# Fitting a minibinder to a pyridoxamine 5'-phosphate oxidase domain protein

How can one small protein cover exposed aromatic rings and prolines while also satisfying the arginines and backbone groups among them? That is the chemical problem at this site on a bacterial pyridoxamine 5'-phosphate oxidase N-terminal domain-containing protein.

Target sequence: MTDVAPTNRYQATFGTPSERARTKVVDYLDEFVQNFIRHAPFAVLASADSDGNCDASPKGGTPGFVKVIDDRHLLLPDVRGNNLFQSYENIDINPRVGLVFFIPGMNHTARVNGQAEVVGEEDLRQRGMDLDVFDPDDNAALQQGLLIEVEEAYPHCPRALNFSRLWDTEVIAANRDEPSVKR

Starting design, a helical minibinder of 94 residues: GQEELVEKYKDIGKKLTKEVYDETKNGEQTPEDTYDAIEFAELLYFDVLDLGDDDLLEFFDEIYQFLAVVNDIVVLGEPFSDKLKELYEKAQSY

The two are predicted to dock like this:
């Protein structure tokens, strides 16, 4: 236990959290966040134009569809099922993006903020980035994608997913029978 | 060792849920107390993740389910319910 002054009554009673719990945001992808991303089949990409008009776009694929290039770079490939058209328009104007990753059944998430640019395979090769992260069958027609330079990364607490019971199978089953939203 | 840390965090979790449950049952838990309990559980969760013990992680997910119902009662004004007792007893059974 680090000897740090408590900030609330339960910290005073039960002790102060570790240094990592207090300073969870780092400027690189640590091993936990990298492994989370490699198992994530779903993410939301946030972008905005220069006037602050925002877009939040769901992205999905097989687990690990967002590729970890190294501890400071992610690649979101532009492959079948990932329509990047709106994100390209925003990124041309404002390269800042945010990502939140989800794994169904896990109540915590991973967050990454940084800057994106549209790149092709030639751009990656010229930068010396490791293309071995691509499965040739999955990326045989890769022509472009979003290269994301990581500025902030951290796991995110499970409050929202727990409070919403997002992965509760009884809730999921009940929602499938809700007629008011089946249009 | 790591086993001692797992048992330490399990003990903390049980004591936290007992204190919060008793105060909620007696009408002594304030909204500020509930916010503090949720914040404390969030900070501990990252220590729990670092330990990599799946049973302990499941336990802390149950603590969150318990605290969500406490929040409904104390902060949102829902009536005290058997669901809170069920979640408390489940948390204590770990």
């Amino acid at each position: 236990m680090t000897d740090v002054a408590p900030t609330n009554r339960y910290q005073a009673t039960f002790g102060t959290p570790s240094e990592r719990a207090r300073t969870k945001v780092v400027d690189y992808l640590d091993e936990f966040v990298q492994n989370f991303i490699r198992h994530a089949p779903f993410a939301v990409l946030a972008s905005a134009d220069s006037d602050g008009n925002c877009d939040a776009s769901p992205k999905g694929g097989t687990p690990g569809f967002v590729k970890v290039i190294d501890d400071r770079h992610l690649l979101l490939p532009d492959v079948r099922g990932n329509n990047l058209f709106q994100s390209y328009e925003n990124i041309d104007i404002n390269p800042r993006v945010g990502l939140v990753f989800f794994i169904p059944g896990m109540n915590h998430t991973a967050r990454v903020n940084g800057q994106a640019e549209v790149v092709g395979e030639e751009d990656l090769r010229q930068r010396g980035m490791d293309l071995d992260v691509f499965d040739p069958d999955d990326n045989a027609a890769l022509q472009q994608g979003l290269l994301i330079e990581v500025e902030e990364a951290y796991p995110h607490c499970p409050r929202a997913l727990n409070f919403s019971r997002l992965w509760d199978t009884e809730v999921i089953a009940a929602n499938r029978d809700e007629p008011s939203v089946k249009r | 060792g790591q086993e001692e840390l797992v048992e330490k965090y399990k003990d903390i979790g049980k004591k936290l849920t007992k204190e919060v449950y008793d105060e909620t049952k007696n009408g002594e838990q304030t909204p500020e107390d509930t916010y503090d309990a949720i914040e404390f559980a969030e900070l501990l969760y990252f220590d729990v993740l670092d330990l990599g013990d799946d049973d302990l992680l499941e336990f802390f997910d149950e603590i969150y389910q318990f605290l969500a119902v406490v929040n409904d009662i104390v902060v949102l004004g829902e009536p005290f319910s058997d669901k809170l007792k069920e979640l408390y007893e489940k948390a204590q059974s770990y």

Every interface here is a computer model, and every effect on binding is predicted from those models rather than measured. Each trial alters the template, meaning the best design so far, and is compared with it.

## Trial 1

Problem: What happens when the binder takes Leu16Arg, Asp33Glu, Tyr45Thr and Gln65Asp together?

Solution: Predicted affinity decreases sharply, and the template stays. The variant cannot be placed reliably, so its contacts are unknown. Plausibly, arginine is a poor replacement for a leucine lying against target Tyr10 and Phe14, and threonine is too short for Tyr45's hydrogen bond to target His108. No single substitution can be blamed.

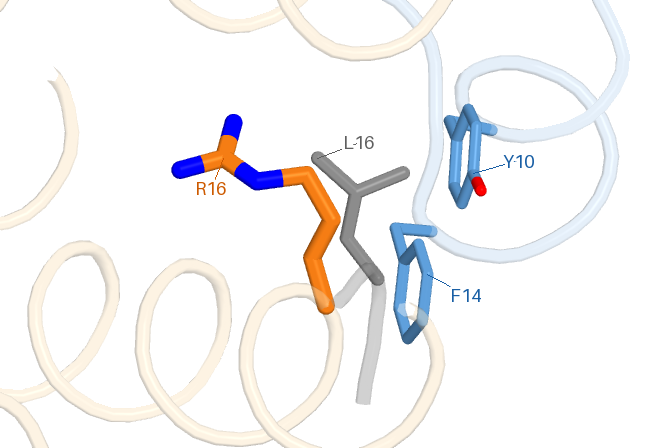
Leu16Arg beside target Tyr10 and Phe14, with the old side chain gray, the new one orange and target residues blue. In every panel, a dashed line is a polar contact in that particular model; the text goes by what most predictions agree on, which may be fewer bonds.

## Trial 2

Problem: Does Asp36Ser, in the binder's second helix, change anything?

Solution: Predicted binding is about the same, so the template is kept. Like aspartate, serine touches target Asn8 and Tyr10 and keeps a backbone hydrogen bond to Asn8. The negative charge appears dispensable.

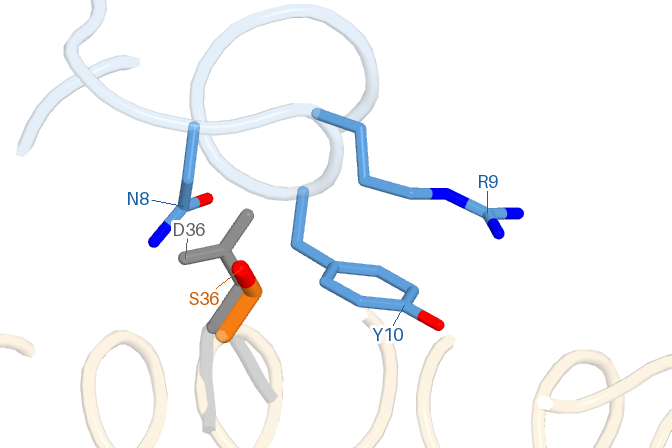
Asp36Ser with target Asn8, Arg9 and Tyr10.

## Trial 3

Problem: How does the binder fare with Val20Glu, Glu39Pro, Gln65Gly and Ala68Tyr?

Solution: The set is predicted to weaken binding greatly and is dropped. No trustworthy model of the complex emerges. In the template, Val20 and Ala68 meet target Tyr10 and Phe163, while Glu39 and Gln65 hydrogen-bond to target Asn8 and Asn162. Added charge or bulk could spoil the nonpolar contacts, and proline and glycine may destabilize their helices.

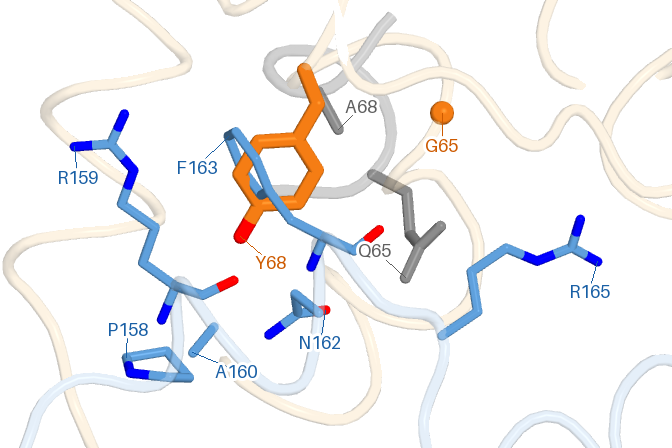
Ala68Tyr and Gln65Gly, laid onto the template's pose, near target Arg159, Asn162 and Phe163.

## Trial 4

Problem: What does Asp50Tyr do in the second helix?

Solution: Predicted affinity increases, and this variant becomes the template. Aspartate forms a salt bridge with target Arg20. Tyrosine instead hydrogen-bonds to target Arg20 and Asp30 and rests against Asp30, Phe32 and Pro155. Nearby, binder Phe46 trades target His156 and Cys157 for Arg20. A ring with a polar tip seems to suit this partly greasy, partly charged patch.

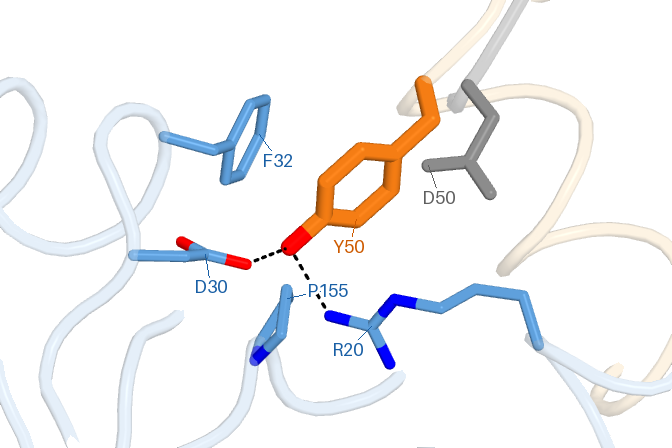
Asp50Tyr among target Arg20, Asp30, Phe32 and Pro155.

## Trial 5

Problem: What follows from combining Ile12Thr, Phe40Leu, Asp47Glu and Leu67Phe?

Solution: Predicted affinity hardly moves, and none is carried forward. Binder Thr12 largely gives up target Phe14, while Leu40 keeps target Tyr10, Gln11 and Phe14 and adds Pro17. Binder Glu47 still hydrogen-bonds to target Ser18 and also reaches Pro17 and Ala21. Either residue at position 67 only grazes target Phe163. Small gains and losses may cancel.

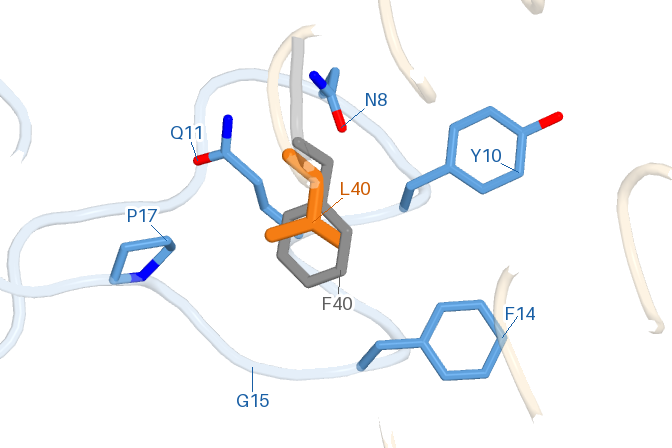
Phe40Leu with target Tyr10, Gln11, Phe14 and Pro17.

## Trial 6

Problem: How do the neighboring substitutions Asp36Gln and Ala37Val affect the design?

Solution: The pair is predicted to strengthen binding, and both enter the template. Binder Gln36 retains the aspartate's contacts and adds a hydrogen bond to the backbone of target Arg9. Binder Val37 meets target Tyr10, as alanine does, while binder Glu39 loses its hydrogen bond to target Asn8. Glutamine's longer reach or valine's extra surface could explain the gain.

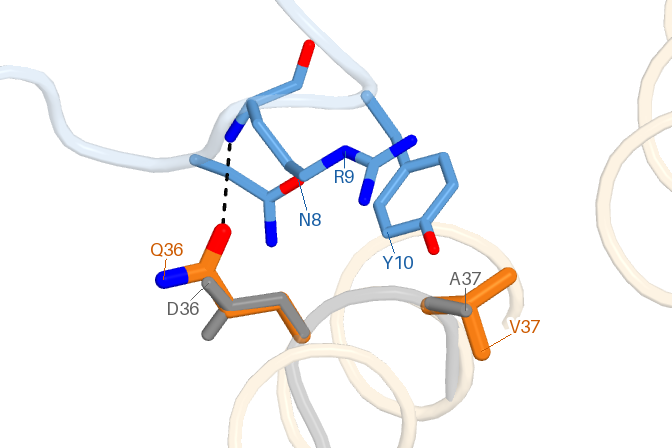
Asp36Gln and Ala37Val beside target Asn8, Arg9 and Tyr10.

## Trial 7

Problem: What is the effect of Tyr64Met in the third helix?

Solution: Predicted binding is essentially unchanged, and the template keeps tyrosine. Methionine loses target Phe163 but still covers Pro158, Arg159 and Asn162. A flexible nonpolar chain apparently serves as well as a ring here.

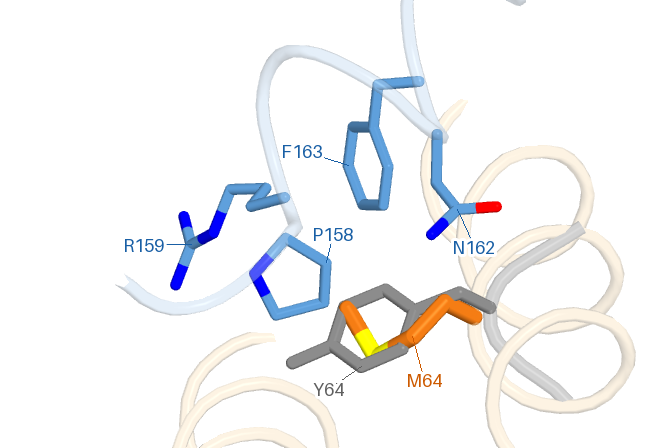
Tyr64Met with target Pro158, Arg159, Asn162 and Phe163.

## Trial 8

Problem: Where do Asp33Tyr, Gln36Thr, Phe40Trp and Ala68Val take the design?

Solution: Predicted binding is far weaker, so all are discarded. Binder Tyr33 replaces the salt bridge to target Arg9 with a hydrogen bond, Thr36 loses the glutamine's hydrogen bonds, and Trp40 misses target Phe14. Binder Leu16 and Gln29 also let go of target Tyr10, though Val68 still touches target Phe163. The damage probably comes from several losses around the target's N-terminal helix.

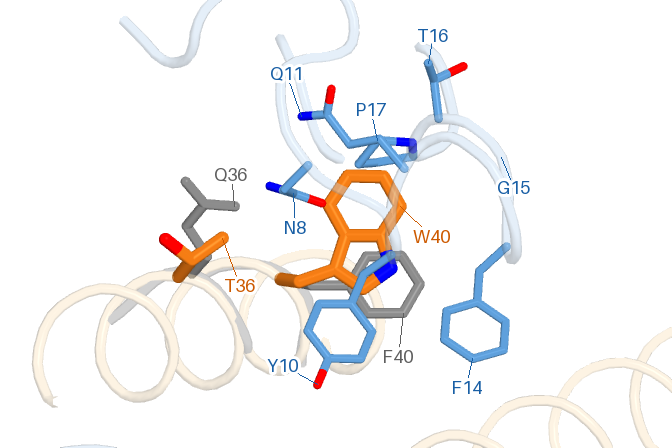
Phe40Trp and Gln36Thr near target Asn8, Tyr10, Gln11, Phe14 and Pro17.

## Trial 9

Problem: What if the second helix carries Phe46Gln and Leu49His?

Solution: This is expected to hurt binding severely, and the template stands. Binder Gln46 keeps target Ala21 and Lys24 but loses Arg20 and Pro155. Binder His49 stays on target Phe32 and exchanges His108 for Pro155, while binder Tyr50 separates from target Asp30. Polar replacements likely cover this patch less well than the hydrophobic originals.

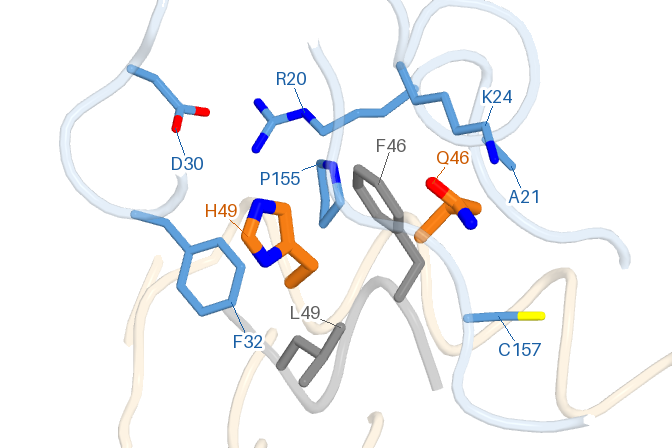
Phe46Gln and Leu49His with target Arg20, Ala21, Lys24, Phe32 and Pro155.

## Trial 10

Problem: How does Asp33Trp fare on its own?

Solution: It is predicted to diminish binding and is not kept. Tryptophan touches and hydrogen-bonds to target Tyr10, but the aspartate's salt bridge with target Arg9 disappears, as does binder Gln29's hydrogen bond to Tyr10. The ring's new contacts apparently fail to repay those losses.

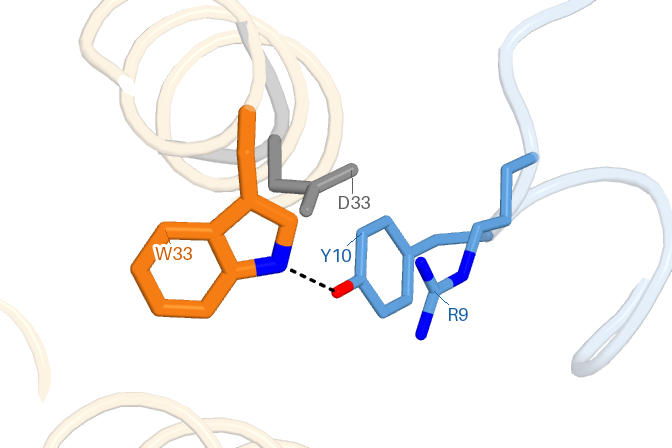
Asp33Trp beside target Arg9 and Tyr10.

## Trial 11

Problem: What comes of pairing Tyr50Phe with Leu67Gln?

Solution: Predicted affinity decreases, leaving the template as it is. Without a hydroxyl, binder Phe50 touches target Arg20 and Pro155 but loses the hydrogen bonds to Arg20 and Asp30, along with the Phe32 contact. Binder position 67 goes from marginal contact to none that persists. The missing hydroxyl is the likelier cause, although it is not tested alone.

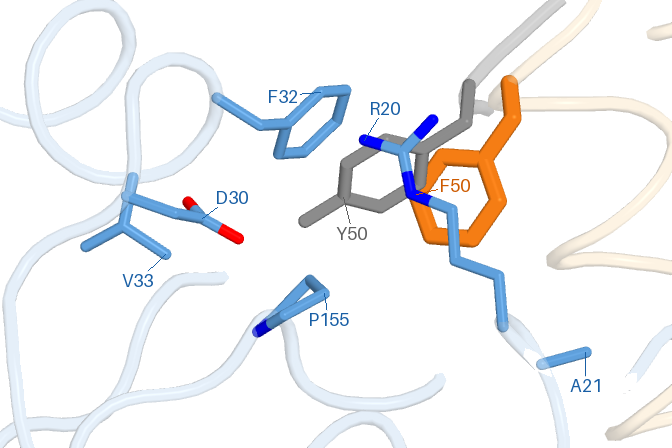
Tyr50Phe among target Arg20, Asp30, Phe32 and Pro155.

## Trial 12

Problem: How does the design respond to Asp33Glu and Asp61Leu?

Solution: Predicted binding is weaker, and neither is retained. Binder Glu33 preserves the salt bridge with target Arg9. Binder Leu61 still touches target Asn107 but cannot make the aspartate's hydrogen bond to Asn162, and binder Tyr50 loses its bond to target Asp30. These losses may outweigh a new hydrogen bond between binder Tyr45 and target His108.

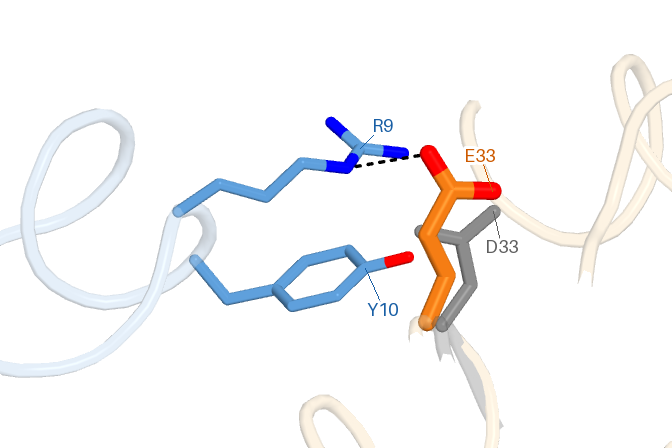
Asp33Glu with target Arg9 and Tyr10.

## Trial 13

Problem: What do Leu16Phe, Val37Ala, Phe40Tyr and Tyr64Met do together?

Solution: They are predicted to boost binding, and all pass into the template. Binder Tyr40 keeps the phenylalanine's contacts with target Tyr10, Gln11, Phe14 and Pro17 and adds a hydrogen bond to the Gly15 backbone. Binder Phe16 offers a ring to target Tyr10 and Phe14, and the restored Ala37 still meets Tyr10, although binder Ile12 leaves Phe14. Since Tyr64Met is neutral alone, the new hydrogen bond and ring are plausible contributors, but neither is isolated.

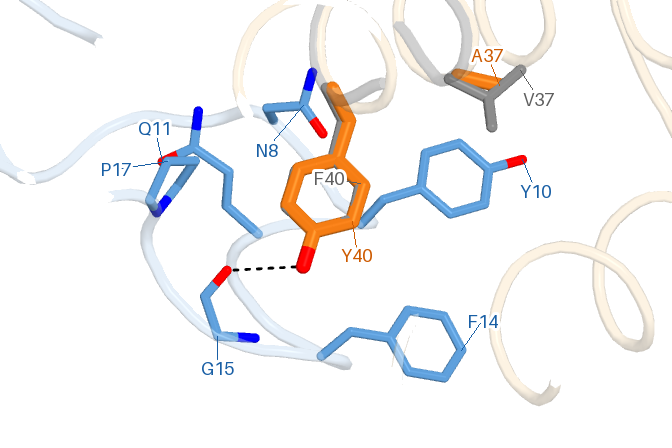
Phe40Tyr and Val37Ala near target Tyr10, Gln11, Phe14, Gly15 and Pro17.

## Trial 14

Problem: Does Met64Gln alter the picture?

Solution: The substitution is expected to hurt binding, so methionine stays. Glutamine holds target Pro158 and Asn162 but loses Arg159, which gains a salt bridge with binder Glu42. Binder Asp61 also loses target Asn107 and Asn162. Tyrosine and methionine both offer more nonpolar surface than glutamine, which may be what this position needs.

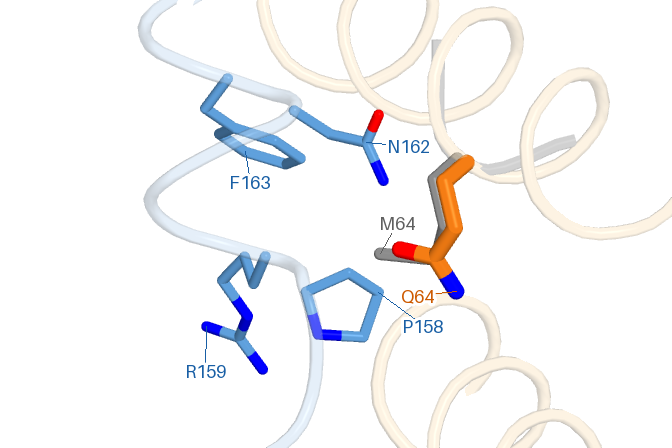
Met64Gln with target Pro158, Arg159, Asn162 and Phe163.

## Trial 15

Problem: What does Asp47Tyr bring to the second helix?

Solution: Predicted affinity stays about level, and the template keeps aspartate. Tyrosine gives up the hydrogen bonds to target Ser18 and lies against Ser18, Ala21 and Arg22. Broader contact seems to offset the lost polar bonds.

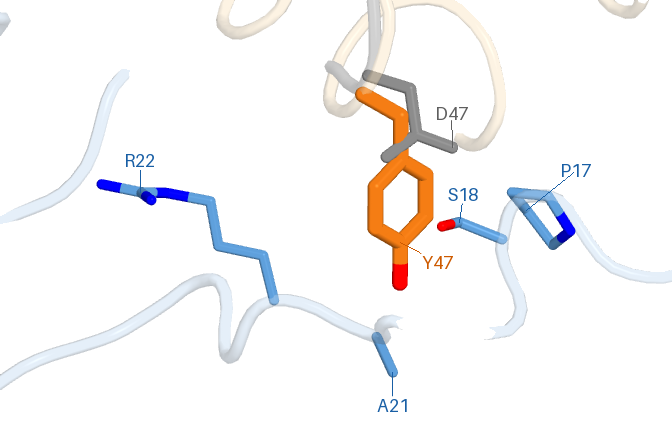
Asp47Tyr beside target Pro17, Ser18, Ala21 and Arg22.

## The resulting design

The best design overall is the template from trial 13, with far stronger predicted binding than the start. It carries Leu16Phe, Asp36Gln, Phe40Tyr, Asp50Tyr and Tyr64Met, and its interface is modelled with confidence.

Final sequence: GQEELVEKYKDIGKKFTKEVYDETKNGEQTPEDTYQAIEYAELLYFDVLYLGDDDLLEFFDEIMQFLAVVNDIVVLGEPFSDKLKELYEKAQSY

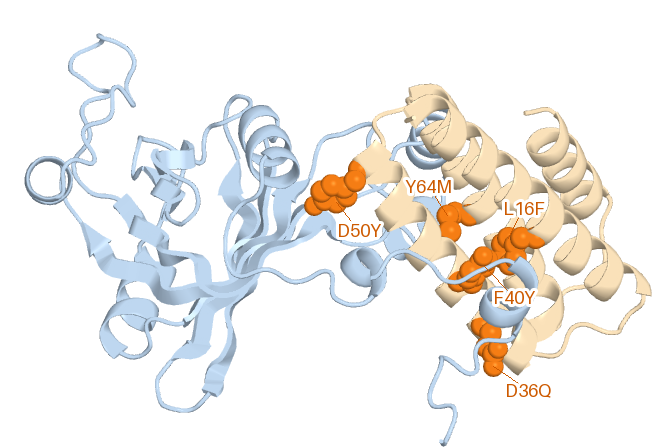
The final complex, with the target pale blue, the binder pale orange and side chains that differ from the start as orange spheres.

## What does this target want from a binder?

The predictions favor nonpolar coverage edged with hydrogen bonds. Around target Tyr10 and Phe14, the preferred binder combination is Phe16, Gln36 and Tyr40, with the latter two bonding to the target's backbone and a small residue at 37. Binder Asp33 supplies a negative charge for target Arg9.

Around target Arg20, Asp30, Phe32 and Pro155, the models favor hydrophobic binder residues at 46 and 49 and tyrosine at 50, the only substitution predicted to help on its own. Against target Pro158 and Arg159, binder position 64 does about equally well with methionine or tyrosine. Position 47 is more permissive, accepting an acid or tyrosine.

The predictions argue against large aromatics at binder position 33, glutamine at 64, and polar replacements at 46 and 49 together. More tentatively, since the evidence comes from combined substitutions, they discourage removing the Tyr50 hydroxyl, putting charge on nonpolar contacts, and placing proline or glycine within the interface helices.